Student: Which surface of the target does this 65-residue minibinder cover? The target is a serine/threonine protein kinase from an unclassified Streptomyces, and the sequence may be one domain of it.
Target sequence: MIFKGSCGAGYRQQDTFPLGDNQGVSGAGVLFLYYNGSNGTNYAILRRDSRFKVTDGMGVSLKDNAGNGVADGQRAYTQFAGPVYLKAPGRCVQVRGTVTGYWLTENSTYLDKEHDGGSGWVHCG
Starting design: NSEEQAKEQIKILQEIFEEYLPKMSKKGKKKYKELLKLKKQGMDAEELRKEMDKALNEVEEEILN

Modelled complex:
């Protein structure tokens, strides 16, 4: 699922990072990373896959390589975590996310699992 | 969780609701309209964010069976 303009004017999508060991088909969640070149701000959001039932929250974090970071997450979240904003012009950033639940297509026989993932240092200016 | 963050999250939740509208039941559409009315009446943004998240989860369960 893709956000259309929810990140505001000036933001351009930079990357996506699926959570878990998904082979590129789909993850339990997908991290979206945007950047606004006019103010040097990174924007990150974690969106769950529509077929993944969230049972114990979602979280997203964004940090730069100068020791700054922001995060959002609560156990009550079932649709997305974030957005989070980090001004980091010319600096590398790293985005990470987590979501706990089960796939609707297999959930009658499976226990909740935590899926996490993220990037390495990216967009280093 | 600031009030500003909750308001942005409500905007995102509205966009998701709008994507589901063609498939939502009349009951689901009525619930969404009630939530929008509460927003206009000044419901606490953090509370509204949680209520909208919950309502969307119920809508998806109905659509997916």
């Amino acid at each position: 699922m893709i956000f259309k303009g929810s990140c505001g004017a000036g933001y351009r999508q930079q990357d996506t990072f699926p959570l878990g060991d998904n082979q590129g088909v789909s993850g339990a969640g997908v991290l979206f990373l945007y950047y606004n070149g006019s103010n040097g701000t990174n924007y990150a959001i974690l969106r769950r896959d529509s077929r993944f039932k969230v049972t114990d929250g979602m979280g997203v974090s964004l940090k730069d390589n100068a020791g700054n970071g922001v995060a959002d997450g609560q156990r009550a979240y079932t649709q997305f975590a974030g957005p989070v904003y980090l001004k980091a012009p010319g600096r590398c950033v790293q985005v990470r996310g987590t979501v706990t639940g089960y796939w609707l297509t297999e959930n009658s026989t499976y226990l909740d699992k935590e899926h996490d993932g993220g990037s390495g240092w990216v967009h280093c200016g | 969780n600031s009030e500003e963050q909750a308001k942005e999250q409500i905007k995102i939740l509205q966009e998701i609701f709008e994507e589901y509208l063609p498939k939502m039941s009349k009951k689901g559409k009525k619930k969404y309209k009630e939530l929008l009315k509460l927003k206009k009446q000044g419901m606490d943004a953090e509370e509204l964010r949680k209520e909208m998240d919950k309502a969307l989860n119920e809508v998806e369960e109905e659509i997916l069976n």

Tutor: It covers a mixed surface. The target's F3, F80 and P83 form a greasy patch, and its loop at Y77, T78 and Q79 offers polar groups and exposed backbone. Around these lie charges: R48 and K53 are positive, D72 is negative. The binder uses two helices. On helix 1, I12, L13 and I16 meet the greasy patch while Q5 and Q9 form hydrogen bonds. On helix 3, D53 bonds to the loop, and E60 and E61 form salt bridges with R48 and K53. All of this is modelled: the structures and the binding outcomes we discuss are computed predictions, and none has been measured.

Student: The first candidate carries K50H and N57A, both on helix 3. What is the expected outcome relative to the working design?

Tutor: Likely comparable, so the starting design stays. K50 is only near the target's Q74, while H50 rests against Y77. N57 has slight contact with K53, T78 and Q79, and A57 keeps just the last two. Little is lost because, it seems, neither original side chain is doing much here.

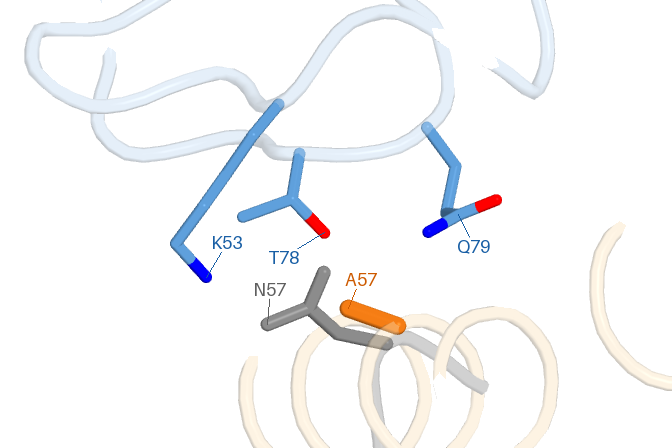
Close-up of N57A with the target's K53, T78 and Q79; the old side chain is gray, the new one orange and the target blue. These views use one predicted model apiece and draw its polar contacts as dashes; the text follows the consensus of the predictions, so the two can differ.

Student: Next, E8H on helix 1 together with D53E on helix 3. Should this pair be considered a gain-of-binding variant?

Tutor: Yes, it is predicted to gain binding, and both substitutions are carried forward. E8 only touches P83. H8 also reaches S6, with hydrogen bonds to that residue's backbone and to Y43. E53 keeps hydrogen bonds to T78 but gives up D53's contact with Y77. Nearby, N57 now hydrogen-bonds to R48 and T78. Histidine's ability to both bond and stack may help, but the pair alone can't divide the credit.

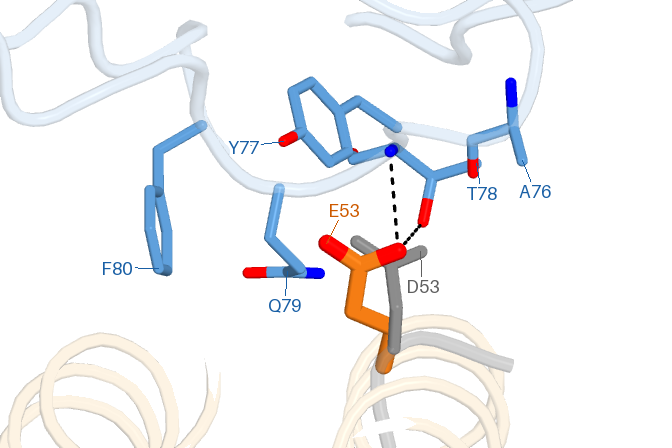
Close-up of D53E with the target's A76, Y77, T78, Q79 and F80.

Student: Now L35F, on helix 2. Is predicted binding preserved, improved or reduced?

Tutor: Preserved; the working design stays as it is. Neither L35 nor F35 has a steady contact with the target. Swapping one hydrophobic side chain for another away from the interface plausibly matters little.

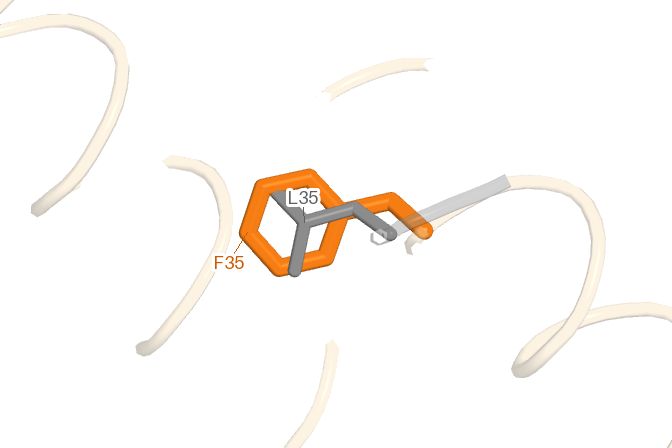
Close-up of L35F, with no target residue near enough to be drawn.

Student: The next candidate is N57E. N57 now hydrogen-bonds to R48, T78 and Q79. Would a glutamate there make the binder better?

Tutor: Probably not; it looks worse, and N57 stays. E57 gains a salt bridge with K53 and keeps a hydrogen bond to T78, but the bonds to R48 and Q79 go. The new charge pair apparently doesn't repay the loss of that shared polar network.

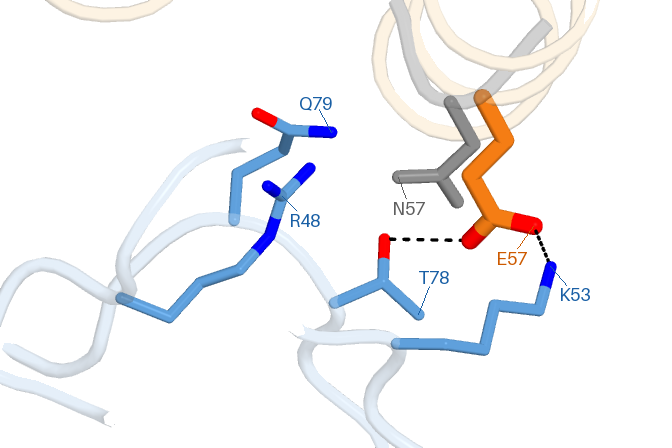
Close-up of N57E with the target's R48, K53, T78 and Q79.

Student: Then H8F and E60D, one on each interface helix. Would the pair be a gain or a loss for binding to the target?

Tutor: A loss, and a large one by prediction, so neither is kept. F8 still lies against S6 and P83, but it cannot make histidine's hydrogen bonds to Y43 and the S6 backbone. D60 keeps the salt bridge with R48 and the hydrogen bond to Q79, losing only E60's contact with S50. The missing bonds at position 8 are a plausible cause, though the two substitutions aren't separated.

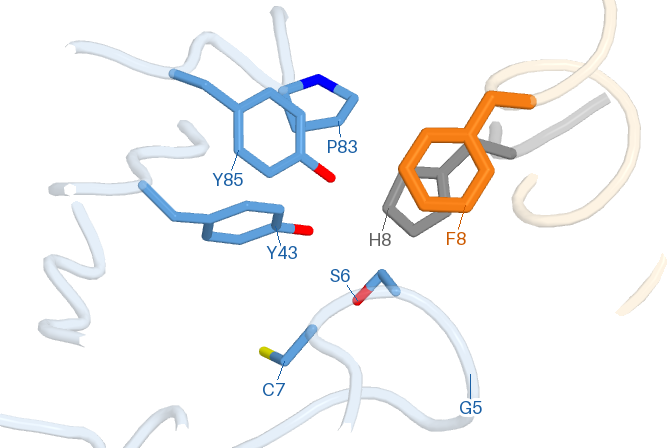
Close-up of H8F with the target's G5, S6, C7, Y43, P83 and Y85.

Student: Next is L56K, in the middle of helix 3, where L56 sits against Q79. What happens to binding when the binder carries it?

Tutor: Binding probably deteriorates badly, and L56 stays. K56 finds a salt bridge with D72, a hydrogen bond to the G82 backbone and contact with Y77 and F80. Yet the whole binder shifts, and H8 loses its hold on S6. A charged side chain in place of a hydrophobic one may not fit the original docking, however good its new contacts look.

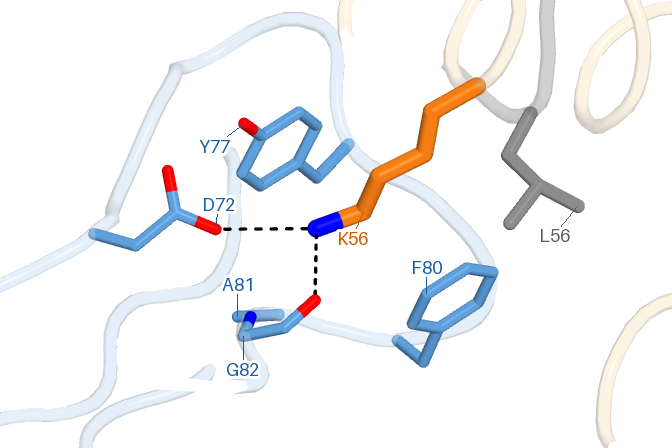
Close-up of L56K, the old binder laid onto the new pose, with the target's D72, Y77, F80, A81 and G82.

Student: What about E60F? E60 pairs with R48, bonds to Q79 and touches S50. What is the expected outcome?

Tutor: Likely impaired by a wide margin relative to the working design, so E60 stays. F60 has no steady contact with the target, and the binder shifts again. Phenylalanine carries no charge to pair with R48, which probably accounts for part of the loss.

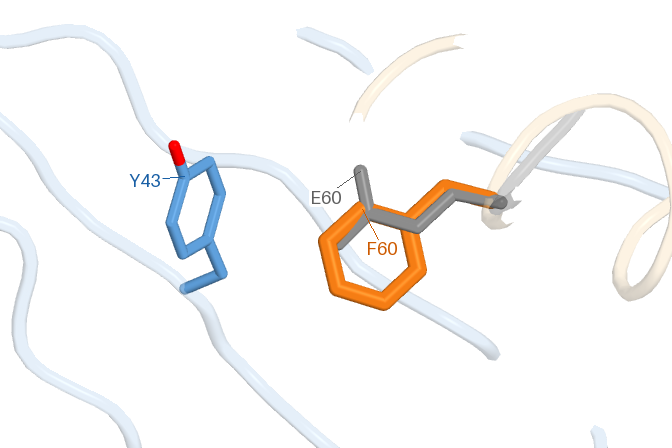
Close-up of E60F, the old binder laid onto the new pose, with the target's Y43.

Student: Back on helix 1, K11E. K11 is merely close to S6. Is this a gain-of-binding variant?

Tutor: Yes, it is predicted to gain binding, and E11 joins the working design. The contacts don't clearly explain why, since E11 is no closer to S6 than K11 was. Around it the changes are mixed: Q5 trades its bond to the P83 backbone for one to D72, I12 meets G5, and I16 leaves F80.

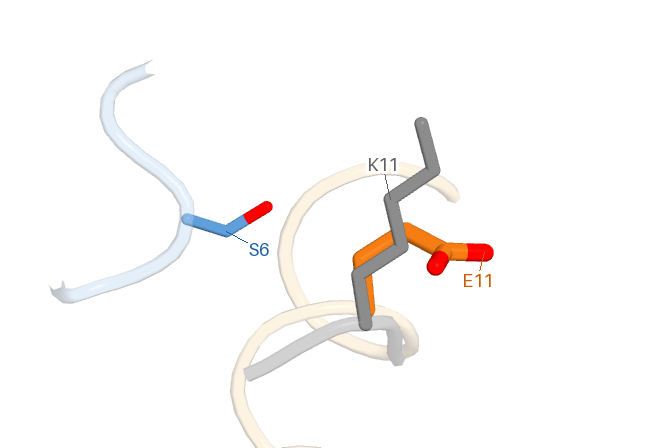
Close-up of K11E with the target's S6.

Student: The next candidate combines E53D and N57D on helix 3. Is predicted binding preserved, improved or reduced?

Tutor: Reduced, so E53 and N57 remain. D53 still bonds to T78 and now touches Y77. D57 gains a salt bridge with K53 but loses N57's hydrogen bonds to R48, T78 and Q79. That resembles N57E, yet with two substitutions the blame stays shared.

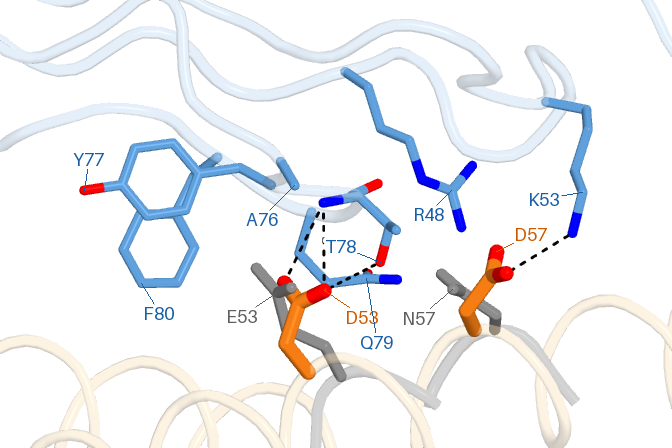
Close-up of E53D and N57D with the target's R48, K53, A76, Y77, T78, Q79 and F80.

Student: Then E53D by itself. Would it make the binder better?

Tutor: Probably not; it looks worse, and E53 is retained. Locally this is puzzling: D53 holds T78 through both side chain and backbone, bonds to the Q79 backbone and touches Y77. The losses lie on helix 1, where E15 lets go of K4 and I12 of G5. Perhaps the shorter acid seats the binder slightly differently.

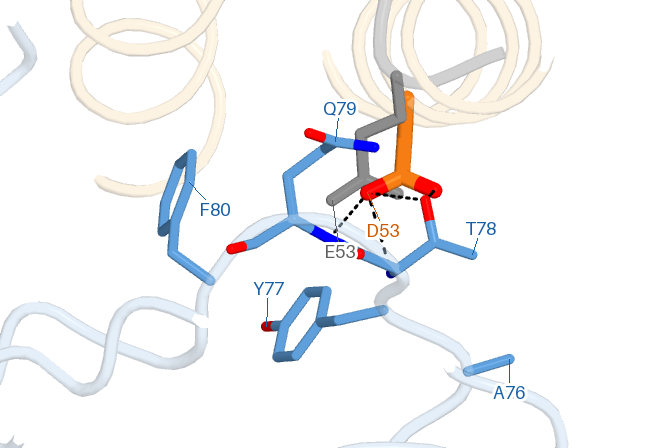
Close-up of E53D with the target's A76, Y77, T78, Q79 and F80.

Student: Now Y20K, on helix 1. Y20 only grazes S50, and R47 is close by. Would a lysine be a gain or a loss?

Tutor: A gain, by prediction, and K20 is carried forward. The contacts don't explain it: K20 makes no favorable contact and sits near the like charge of R47. The one other change is an added hydrogen bond from E53 to the Q79 backbone.

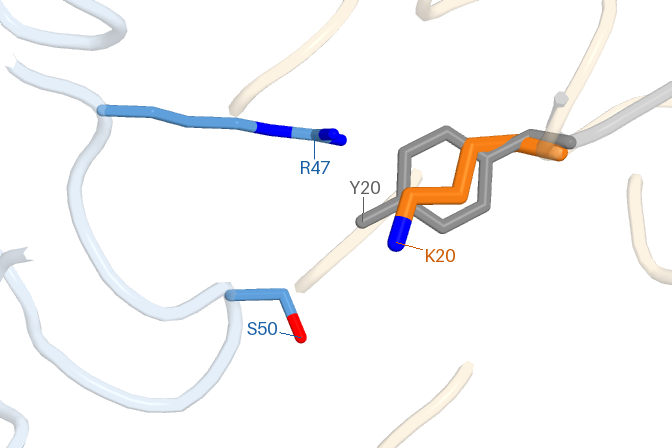
Close-up of Y20K with the target's R47 and S50.

Student: What happens to binding when the binder carries E46D, on helix 3?

Tutor: Binding probably stays level, and E46 is kept. Neither acid has a steady contact with the target, and the charge is unchanged. Elsewhere R49 gains contact with F80, including its backbone, while Q5 loses its hydrogen bond to D72.

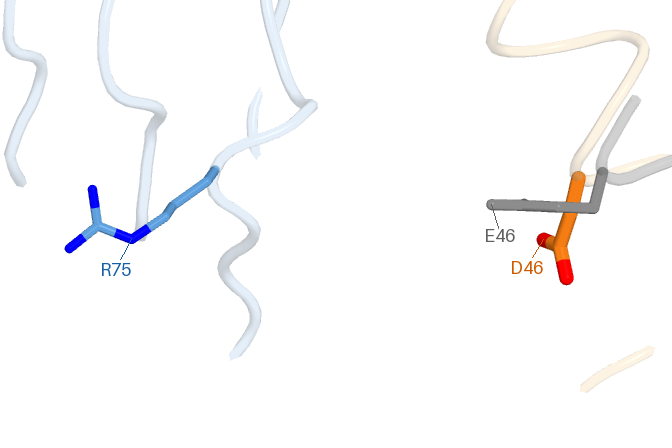
Close-up of E46D with the target's R75.

Student: Next, Q5I, near the start of helix 1. Q5 hydrogen-bonds to D72. What is the expected outcome?

Tutor: Likely comparable to the working design, which keeps Q5. I5 touches nothing steadily and the bond to D72 is gone. In exchange, H8 and I12 both reach I2. Those added contacts may offset the lost bond.

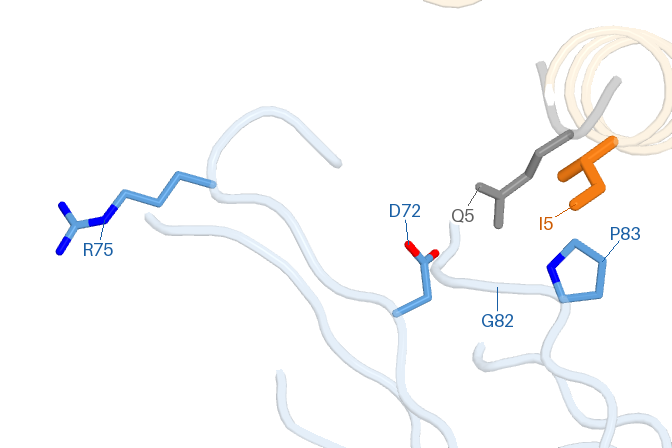
Close-up of Q5I with the target's D72, R75, G82 and P83.

Student: E53D comes up again, this time with K20 in place. Does it now count as a gain-of-binding variant?

Tutor: No, it is predicted to lose binding, so E53 stays. As before, D53 contacts Y77 and T78 well, and E15 loses K4. This time N57 also loses its hydrogen bonds to T78 and Q79. The shorter acid again seems to suit its surroundings less well.

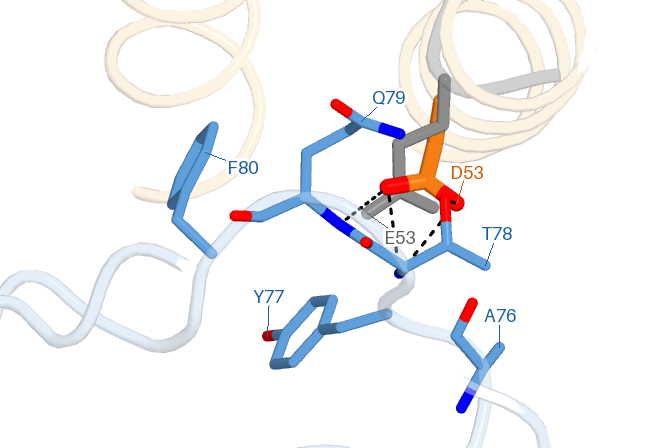
Close-up of E53D, in the design carrying K20, with the target's A76, Y77, T78, Q79 and F80.

Student: K20D would put a negative charge near R47. Is predicted binding preserved, improved or reduced?

Tutor: Preserved, and K20 stays. D20 makes no steady contact, not even with R47, and Q5 loses its bond to D72. Since lysine and aspartate come out level, the charge at this position probably matters little.

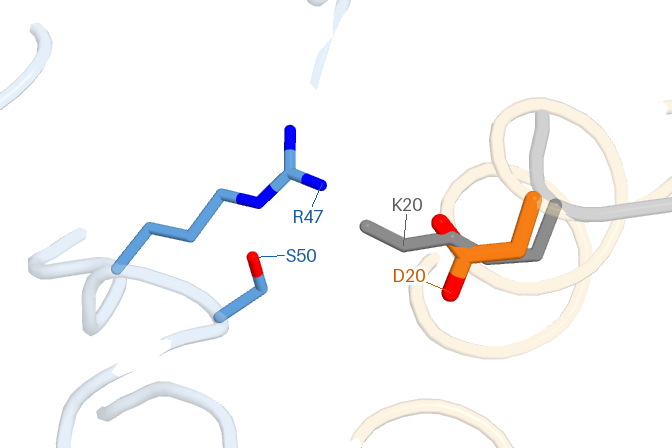
Close-up of K20D with the target's R47 and S50.

Student: Now the far end of helix 3: L64Q. L64 lies against R51 and L104. Would glutamine make the binder better?

Tutor: Probably not; it looks worse, and L64 remains. Q64 touches the same two residues, but a polar side chain likely gains less from meeting L104. Hydrogen bonds made by Q5, Q9 and E53 also disappear.

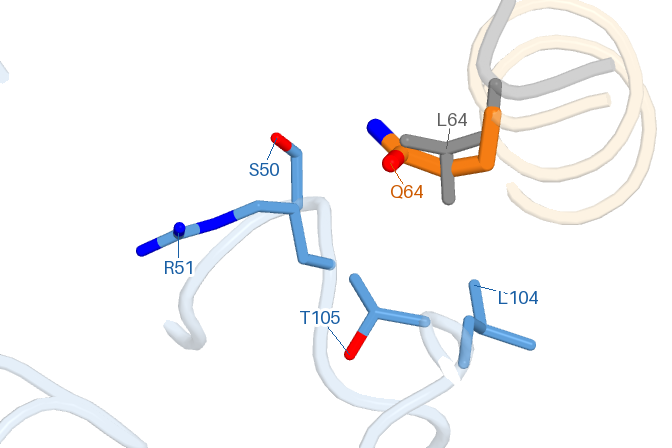
Close-up of L64Q with the target's S50, R51, L104 and T105.

Student: Then N57R. Would an arginine there be a gain or a loss?

Tutor: A loss, and a large one by prediction; N57 stays. R57 bonds to the A76 backbone but gives up all three of asparagine's partners, R48, T78 and Q79. Glutamate lost some of those bonds too, so the neutral amide probably matters more than the sign of any charge replacing it.

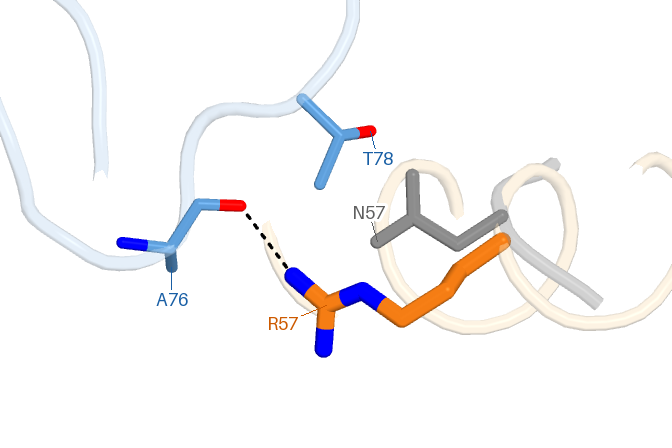
Close-up of N57R, the old binder laid onto the new pose, with the target's A76 and T78.

Student: The last candidate is L64N. What happens to binding?

Tutor: Binding probably deteriorates, so L64 is kept. N64 gains a hydrogen bond to the S50 backbone and still touches R51, but it no longer reaches L104. As with glutamine, losing a hydrophobic side chain is the likely cost.

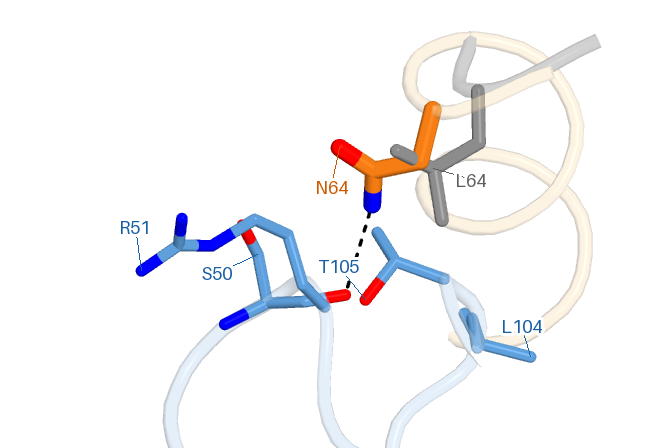
Close-up of L64N with the target's S50, R51, L104 and T105.

Student: So which design ends up best?

Tutor: The one carrying E8H, K11E, Y20K and D53E, predicted to bind far better than the start.
Final design: NSEEQAKHQIEILQEIFEEKLPKMSKKGKKKYKELLKLKKQGMDAEELRKEMEKALNEVEEEILN

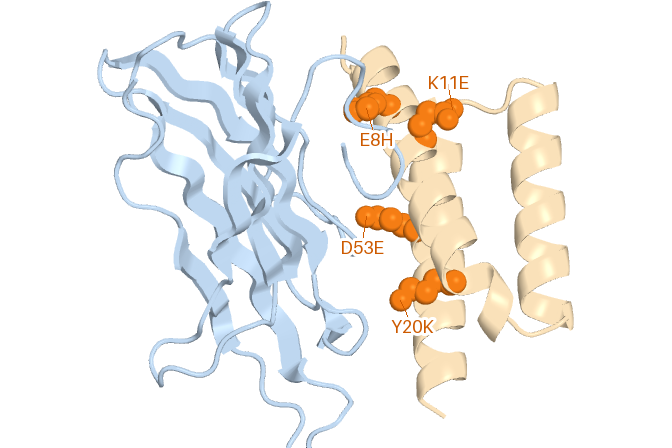
The whole final complex, target pale blue and binder pale orange, with the side chains that differ from the start as orange spheres.

Student: What does this target want from a binder, then?

Tutor: The predictions favor a greasy core with well-placed polar groups around it. On helix 1, I12 and L13 cover F80, with I12 also reaching I45 and P83. H8 beside them bonds to Y43, though its own share of the credit is never isolated. On helix 3, keep leucine at 56 and 64, since polar or charged replacements look worse. Position 60 needs an acid to pair with R48; phenylalanine fails there, and aspartate was tried only alongside H8F. Position 53 favors glutamate over aspartate, for reasons the contacts leave unclear. Position 57 favors asparagine once it bonds to R48, T78 and Q79; alanine looked harmless only before that network formed. Positions 5, 20, 35 and 46 seem more forgiving, although lysine is favored over tyrosine at 20, and glutamate over lysine at 11, without a clear reason. Above all, avoid trading an established network or greasy contact for one new salt bridge: at 56 and 57, that exchange is predicted to cost binding.